# Mutating a nanobody against dynein light chain roadblock-type 2

The target is dynein light chain roadblock-type 2 from Sciaridae: MANKTIREQREYIEECIRLIMQKKDVSDALVIDLNGYPMKSTMSDELTLRHIGLYGQVIDKARFMLTQLDPNDEITFMRIRSKNHEVIITPDDKCIFLVIQNPRSEDRL

The starting nanobody, numbered sequentially along its chain: QVQLQESGGGLVQPGGSLRLSCAASGSTSSINFMGWYRQPPGKQREWVATIFSDGRLLYADSVKGRFAISRDNAKNTVYLQMNDLKPEDTAVYYCNAQVGFRSSWGQGTQVTVSS

Backbone model:
Amino acid sequence: MANKTIREQREYIEECIRLIMQKKDVSDALVIDLNGYPMKSTMSDELTLRHIGLYGQVIDKARFMLTQLDPNDEITFMRIRSKNHEVIITPDDKCIFLVIQNPRSEDRL
Amino acid sequence: QVQLQESGGGLVQPGGSLRLSCAASGSTSSINFMGWYRQPPGKQREWVATIFSDGRLLYADSVKGRFAISRDNAKNTVYLQMNDLKPEDTAVYYCNAQVGFRSSWGQGTQVTVSS
């Protein structure tokens, strides 16, 4: 039934976030659907909307670039590393995971 | 592409009210959410309120209880009813729409609250 499928999707996303948040130096996680709707977030509403608006544009431009260069290609993984943060963007079947890491130990790279 | 046009800004005394409108045009069928931001003089733009396509409403703490966001789906227009206005509400108010992963912005409308 349709409600069972939606429940199974929600449970999967919640378990994924639980596991992600156990990893070292992860500060936050956000899951958005393929239309940019926030499905689950560990951040405040304001930060969630800000991340969707800003990183959504990065994702959109990256996908546009691939479509223009090779329409049979797709993004499987993006990593944006800045001085103070690392953001990992991983498309999944029906959603996109955005994971924010705050380095707090050795910075060999 | 979505184009946004704000209106309804102006000069108002403290305690007064204004209603802002944001009309969306163009490829509006896929708008996921719309909202309002404001940029006070000399400060960075800050989030005010958001309305999602499913009707969920979100507000910044600084405006809860005083501002109300609403939508007329037939007109593709979002409103911001601002009550009990204070001098710190003075800002340029910008409308925002999220269509997929693309964010669109209006030109802004000035709201000035002065005693």

All structures and binding outcomes here are computational estimates, and none has been measured.

## F101E

Relative to the starting design, our first incumbent, is the F101E variant a tighter or a looser binder?

Prediction: Far looser. In the binder's CDR3, F101 nestles among target residues I32, L34, G36, G56, I59 and I96, and its backbone hydrogen-bonds to that of Q57. With glutamate, no reliable bound arrangement emerges. A likely reason is the cost of burying a charge in such a nonpolar pocket.

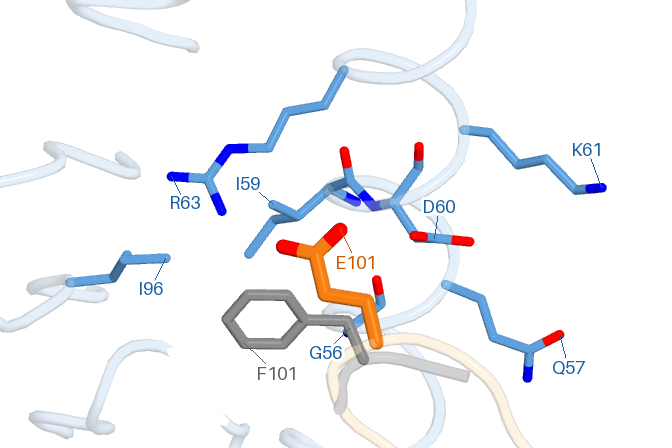
F101E laid onto the incumbent's pose, with the old side chain gray, the new one orange, and target residues including G56, I59 and I96 blue. Dashes in these pictures mark polar contacts in a single prediction; some don't hold up in repeat predictions, and the text doesn't count them.

## F101W

Is the F101W variant a stronger or weaker binder than the incumbent?

Prediction: Weaker. Tryptophan still meets the target's I32, L34, G36 and I96, and adds contact with D33 and a hydrogen bond to the L34 backbone. However, it gives up G56, I59 and the backbone bond with Q57. The larger ring seems unable to sit as phenylalanine does.

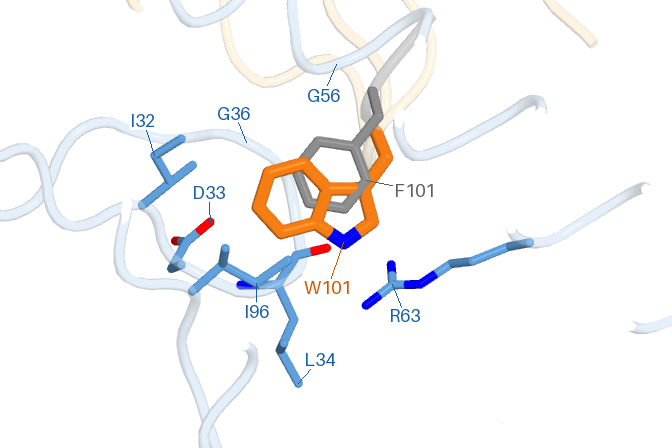
F101W beside target residues including I32, D33, L34, G36 and I96.

## F101V

Where does the F101V variant land relative to the incumbent?

Prediction: Far below it. The phenylalanine's pocket contacts give way to a complex that cannot be modelled with confidence. Valine is nonpolar but short and branched, which suggests that the pocket needs reach and shape as well as hydrophobicity.

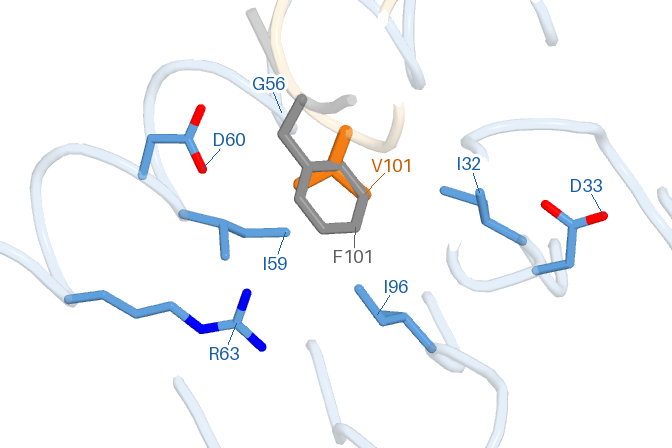
F101V with target residues including I32, G56, I59 and I96.

## T28V

Does T28V, in CDR1, make the nanobody bind more tightly or more loosely?

Prediction: Neither; affinity about matches the incumbent's. Neither threonine nor the similarly shaped valine makes lasting contact with the target, so the hydroxyl probably matters little. The binder's F101 loses contact with target I59 at no evident cost. T28 stays.

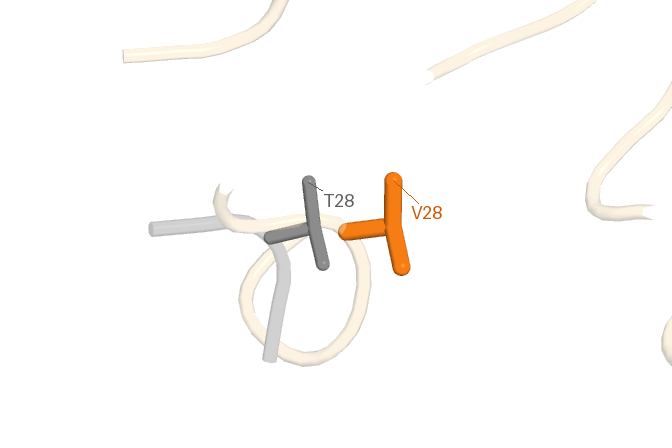
T28V, with no target residue near enough to be drawn.

## S103Q

Is binding stronger or weaker with S103Q in CDR3?

Prediction: Stronger. Serine only grazes G53 on a target helix, whereas the longer glutamine rests against it and hydrogen-bonds to Q57. Elsewhere, binder Q98 gains contact with target I52, and binder F101 with target N35, so the benefit may involve the seating of the whole loop. This variant becomes the incumbent.

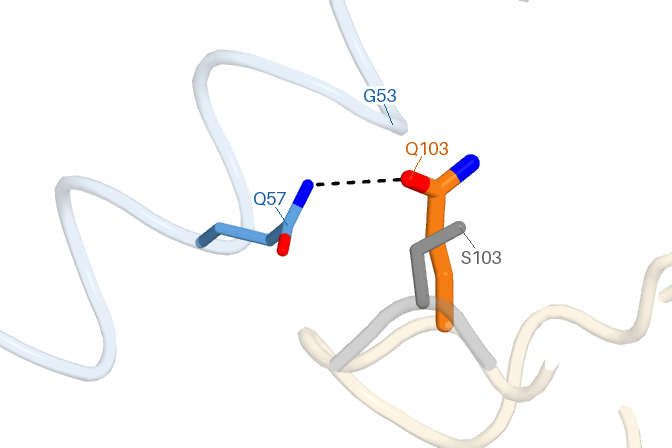
S103Q beside target residues G53 and Q57.

## F33W

Does adding F33W put the design above or below the new incumbent?

Prediction: Below it. In CDR1, F33 lies against the target's L49 and I52. Tryptophan keeps both and also reaches P38, but the newly gained contacts of binder Q98 and F101 with target I52 and N35 disappear. Extra bulk here may push CDR3 out of place.

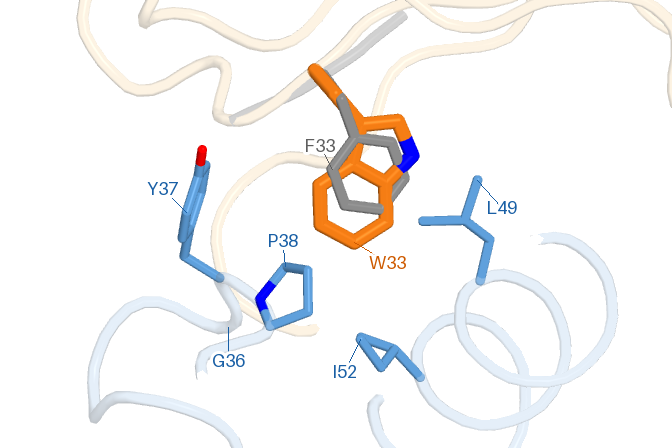
F33W with target residues including P38, L49 and I52.

## R56K

Is the R56K variant a tighter or a looser binder than the incumbent?

Prediction: Far looser. R56, in CDR2, only brushes the target's Y37, yet the lysine variant has no dependable docked structure, despite keeping the positive charge. The contacts do not explain so large an effect.

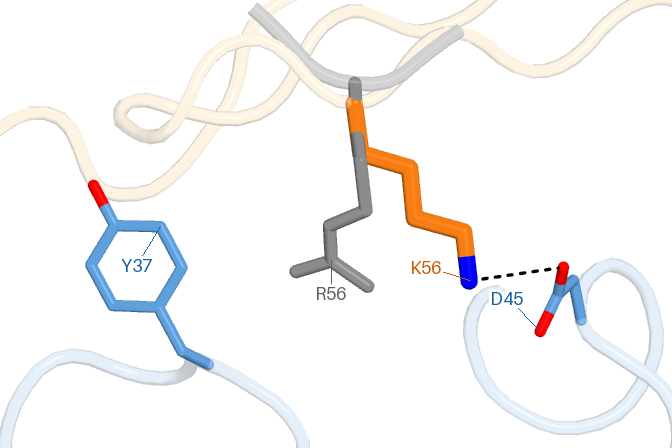
R56K with target residues Y37 and D45.

## Q103Y

Does Q103Y strengthen or weaken binding?

Prediction: It weakens it greatly. Tyrosine keeps the contact with target G53 but lacks glutamine's hydrogen bond to Q57. Binder Q98 also leaves target I52, and binder F101 loses both its N35 contact and its backbone bond with Q57. The bulky ring plausibly disturbs how CDR3 lies along the helix.

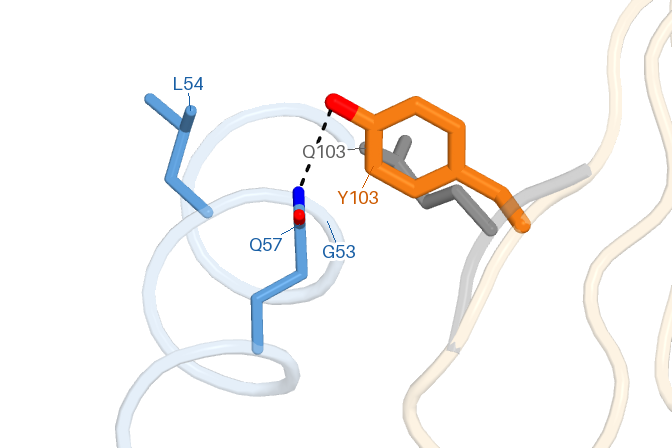
Q103Y beside target residues G53, L54 and Q57.

## F101S

Where does the F101S variant stand against the incumbent?

Prediction: Far below it. The incumbent's F101 contacts target I32, L34, N35, G36, G56 and I96, while the serine variant finds no convincing placement. A small polar side chain presumably leaves the pocket unfilled.

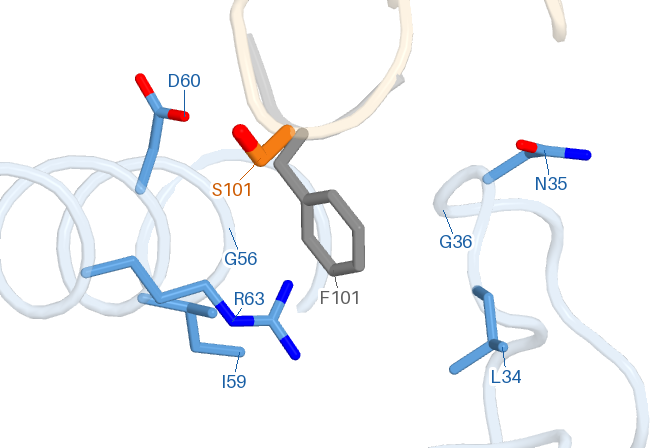
F101S laid onto the incumbent's pose, with target residues including L34, N35, G36 and G56.

## G100D

With G100D in CDR3, is the hold on the target tighter or looser?

Prediction: Looser. Like glycine, aspartate merely skims the target's N35 and G36. Binder N32 gains packing against N35, but binder Q98 loses target I52, and F101 loses its backbone bond with target Q57. Glycine permits backbone angles that other residues resist, and the loop may need them to position F101.

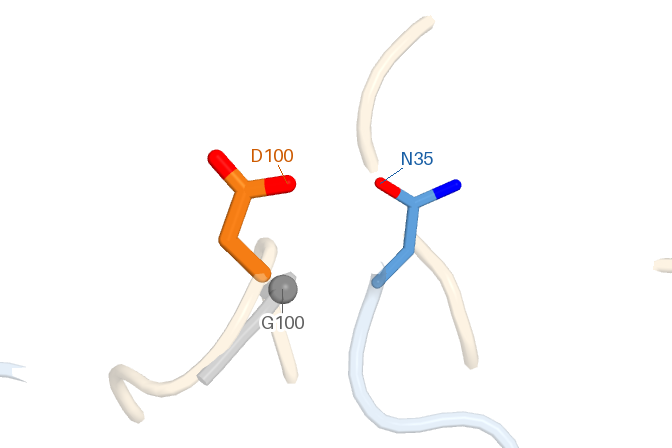
G100D beside target residue N35.

## T50M

Is the T50M variant a stronger or weaker binder than the incumbent?

Prediction: Much weaker. Either side chain at this CDR2 position touches the target's L49. Binder N32 gains packing against target N35, while Q98 and F101 lose their contacts with target I52 and N35. The longer methionine may crowd the interface, though these shifts hardly account for the size of the drop.

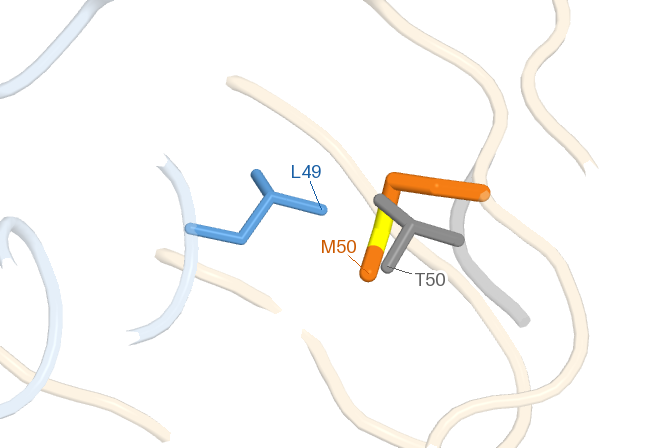
T50M beside target residue L49.

## S53R

Where does the S53R variant land relative to the incumbent?

Prediction: Above it. Serine in CDR2 scarcely reaches Y37 on the target's loop, whereas arginine packs against it. A long chain ending in a flat, charged group suits an aromatic neighbour, which probably explains the gain. The incumbent now carries S53R and S103Q.

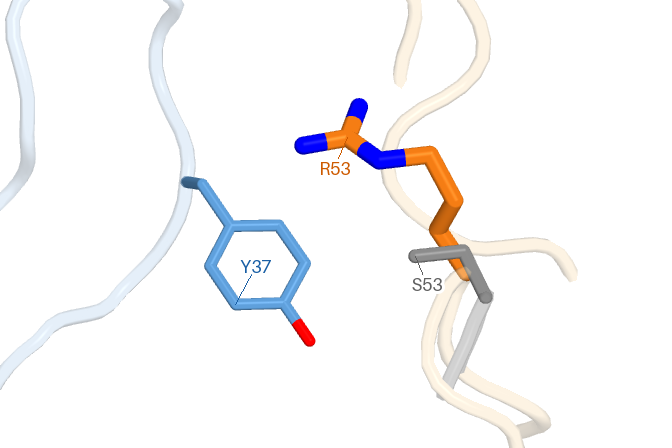
S53R beside target residue Y37.

## D54E

Does D54E tighten or loosen binding relative to this incumbent?

Prediction: Neither; affinity is about the same. Aspartate and glutamate at this CDR2 position both hydrogen-bond to the target's Y37. The carboxylate apparently serves at either length, and D54 is retained.

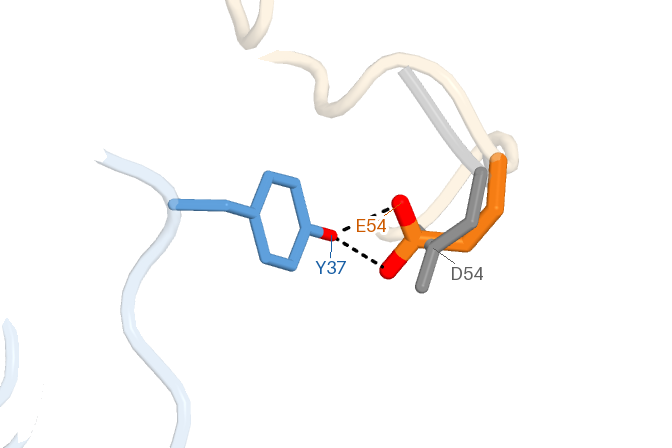
D54E beside target residue Y37.

## G100R

Is the nanobody a stronger or weaker binder with G100R?

Prediction: Far weaker. Where glycine lightly touches target N35 and G36, arginine forms a salt bridge with D60 but also approaches the positive R63. Binder N32 loses its packing with target Y37, and binder F33 and Q98 both lose target I52. As with aspartate, replacing glycine may strain the loop, and charge repulsion could add to the cost.

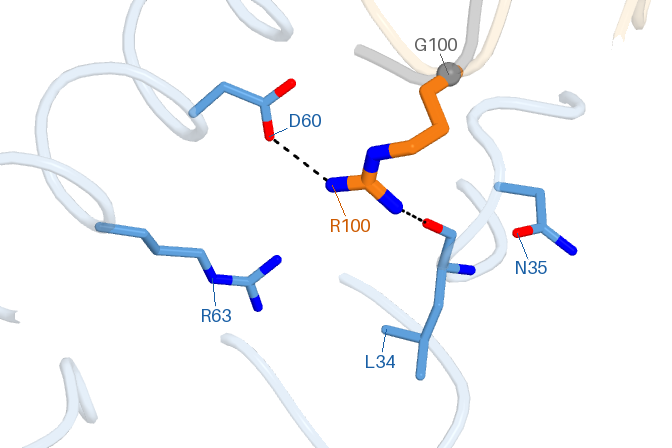
G100R with target residues L34, N35, D60 and R63.

## F52L

Does the F52L variant come out above or below the incumbent?

Prediction: Above it. In CDR2, F52 contacts the target's Y37, P38 and L49. Leucine keeps only Y37, but the backbone of binder D54 gains a hydrogen bond to that tyrosine. The smaller side chain may let CDR2 settle more comfortably around it. F52L joins S53R and S103Q in the incumbent.

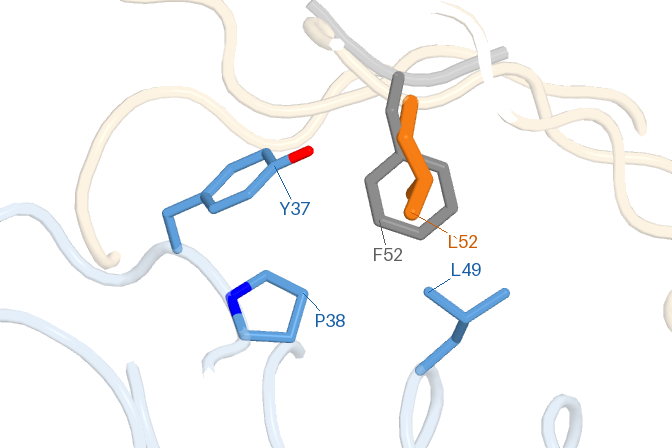
F52L with target residues Y37, P38 and L49.

## Q103S

Is the Q103S variant, which restores the original serine, a tighter or a looser binder?

Prediction: Neither; it is about level with the incumbent. Glutamine's packing with target G53 and hydrogen bond to Q57 dwindle to glancing contacts. Its earlier advantage may therefore depend on context, mattering less once CDR2 has changed. The lost bond alone also seems unlikely to explain tyrosine's poor showing. Q103 stays.

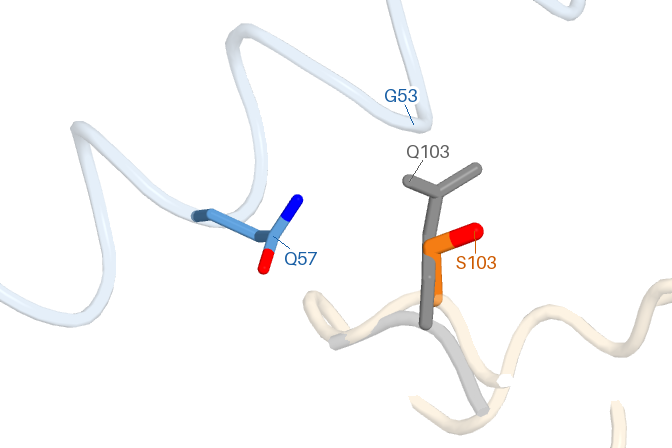
Q103S beside target residues G53 and Q57.

## F101P

Is the F101P variant a stronger or weaker binder than the incumbent?

Prediction: Far weaker. Proline preserves the backbone bond with target Q57 and the contact that F101 now makes with D60, but loses I32, L34, N35, G36, G56 and I96. The backbone bond from binder D54 to target Y37 goes too. Holding on to Q57 appears to be no substitute for filling the pocket.

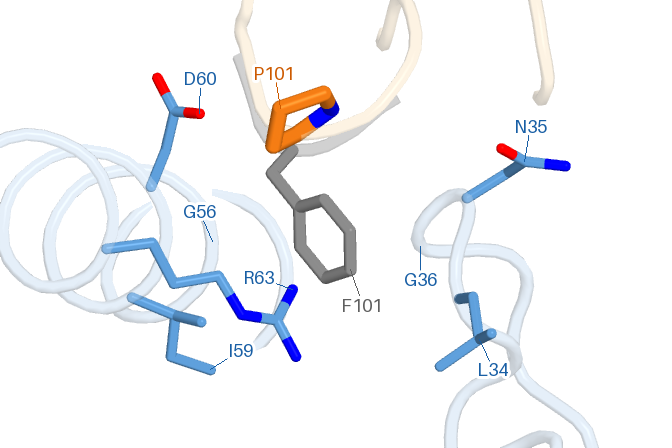
F101P with target residues including L34, N35, G36, G56 and D60.

## What the target asks of a binder

The best design carries F52L, S53R and S103Q, and is predicted to bind far better than the starting nanobody.

Its sequence is: QVQLQESGGGLVQPGGSLRLSCAASGSTSSINFMGWYRQPPGKQREWVATILRDGRLLYADSVKGRFAISRDNAKNTVYLQMNDLKPEDTAVYYCNAQVGFRQSWGQGTQVTVSS

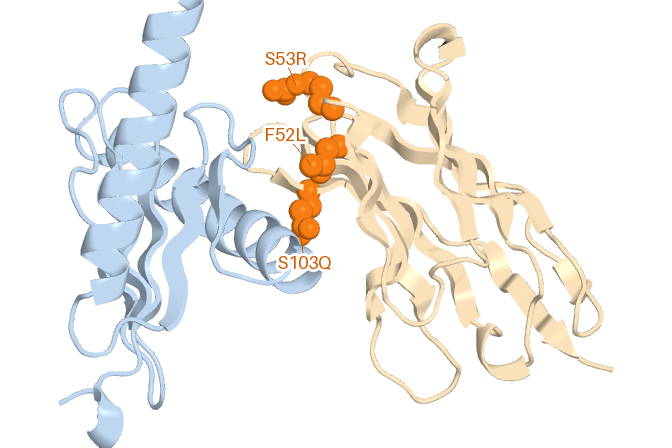
The whole final complex, with the target pale blue, the binder pale orange and the side chains that differ from the start as orange spheres.

The predictions favor phenylalanine at binder position 101, in the pocket formed by the target's I32, L34, G36, G56 and I96. Tryptophan fares worse, and glutamate, valine, serine and proline far worse. Beside it they favor glycine at 100 over either charged replacement. Along the target helix, binder Q98 meets I52 and binder R102 forms a salt bridge with D60, although no variant tests either. Position 103 suits a polar glutamine, or serine in the final background, and tyrosine is best avoided.

Around the target's Y37, the predictions favor a CDR2 with leucine at 52, arginine at 53 and either acidic residue at 54, while the binder's N32 adds packing and a hydrogen bond to the target's N35 backbone. They also favor keeping arginine at 56, for reasons the contacts leave unclear.

Against the helical surface bearing the target's D45, E46, L49 and I52, the modelled binder presents F33, W47, T50 and L58. The predictions discourage enlarging F33 to tryptophan or T50 to methionine. Throughout, they favor side chains that fit while leaving CDR3's contacts intact, even over those that offer a new contact or salt bridge.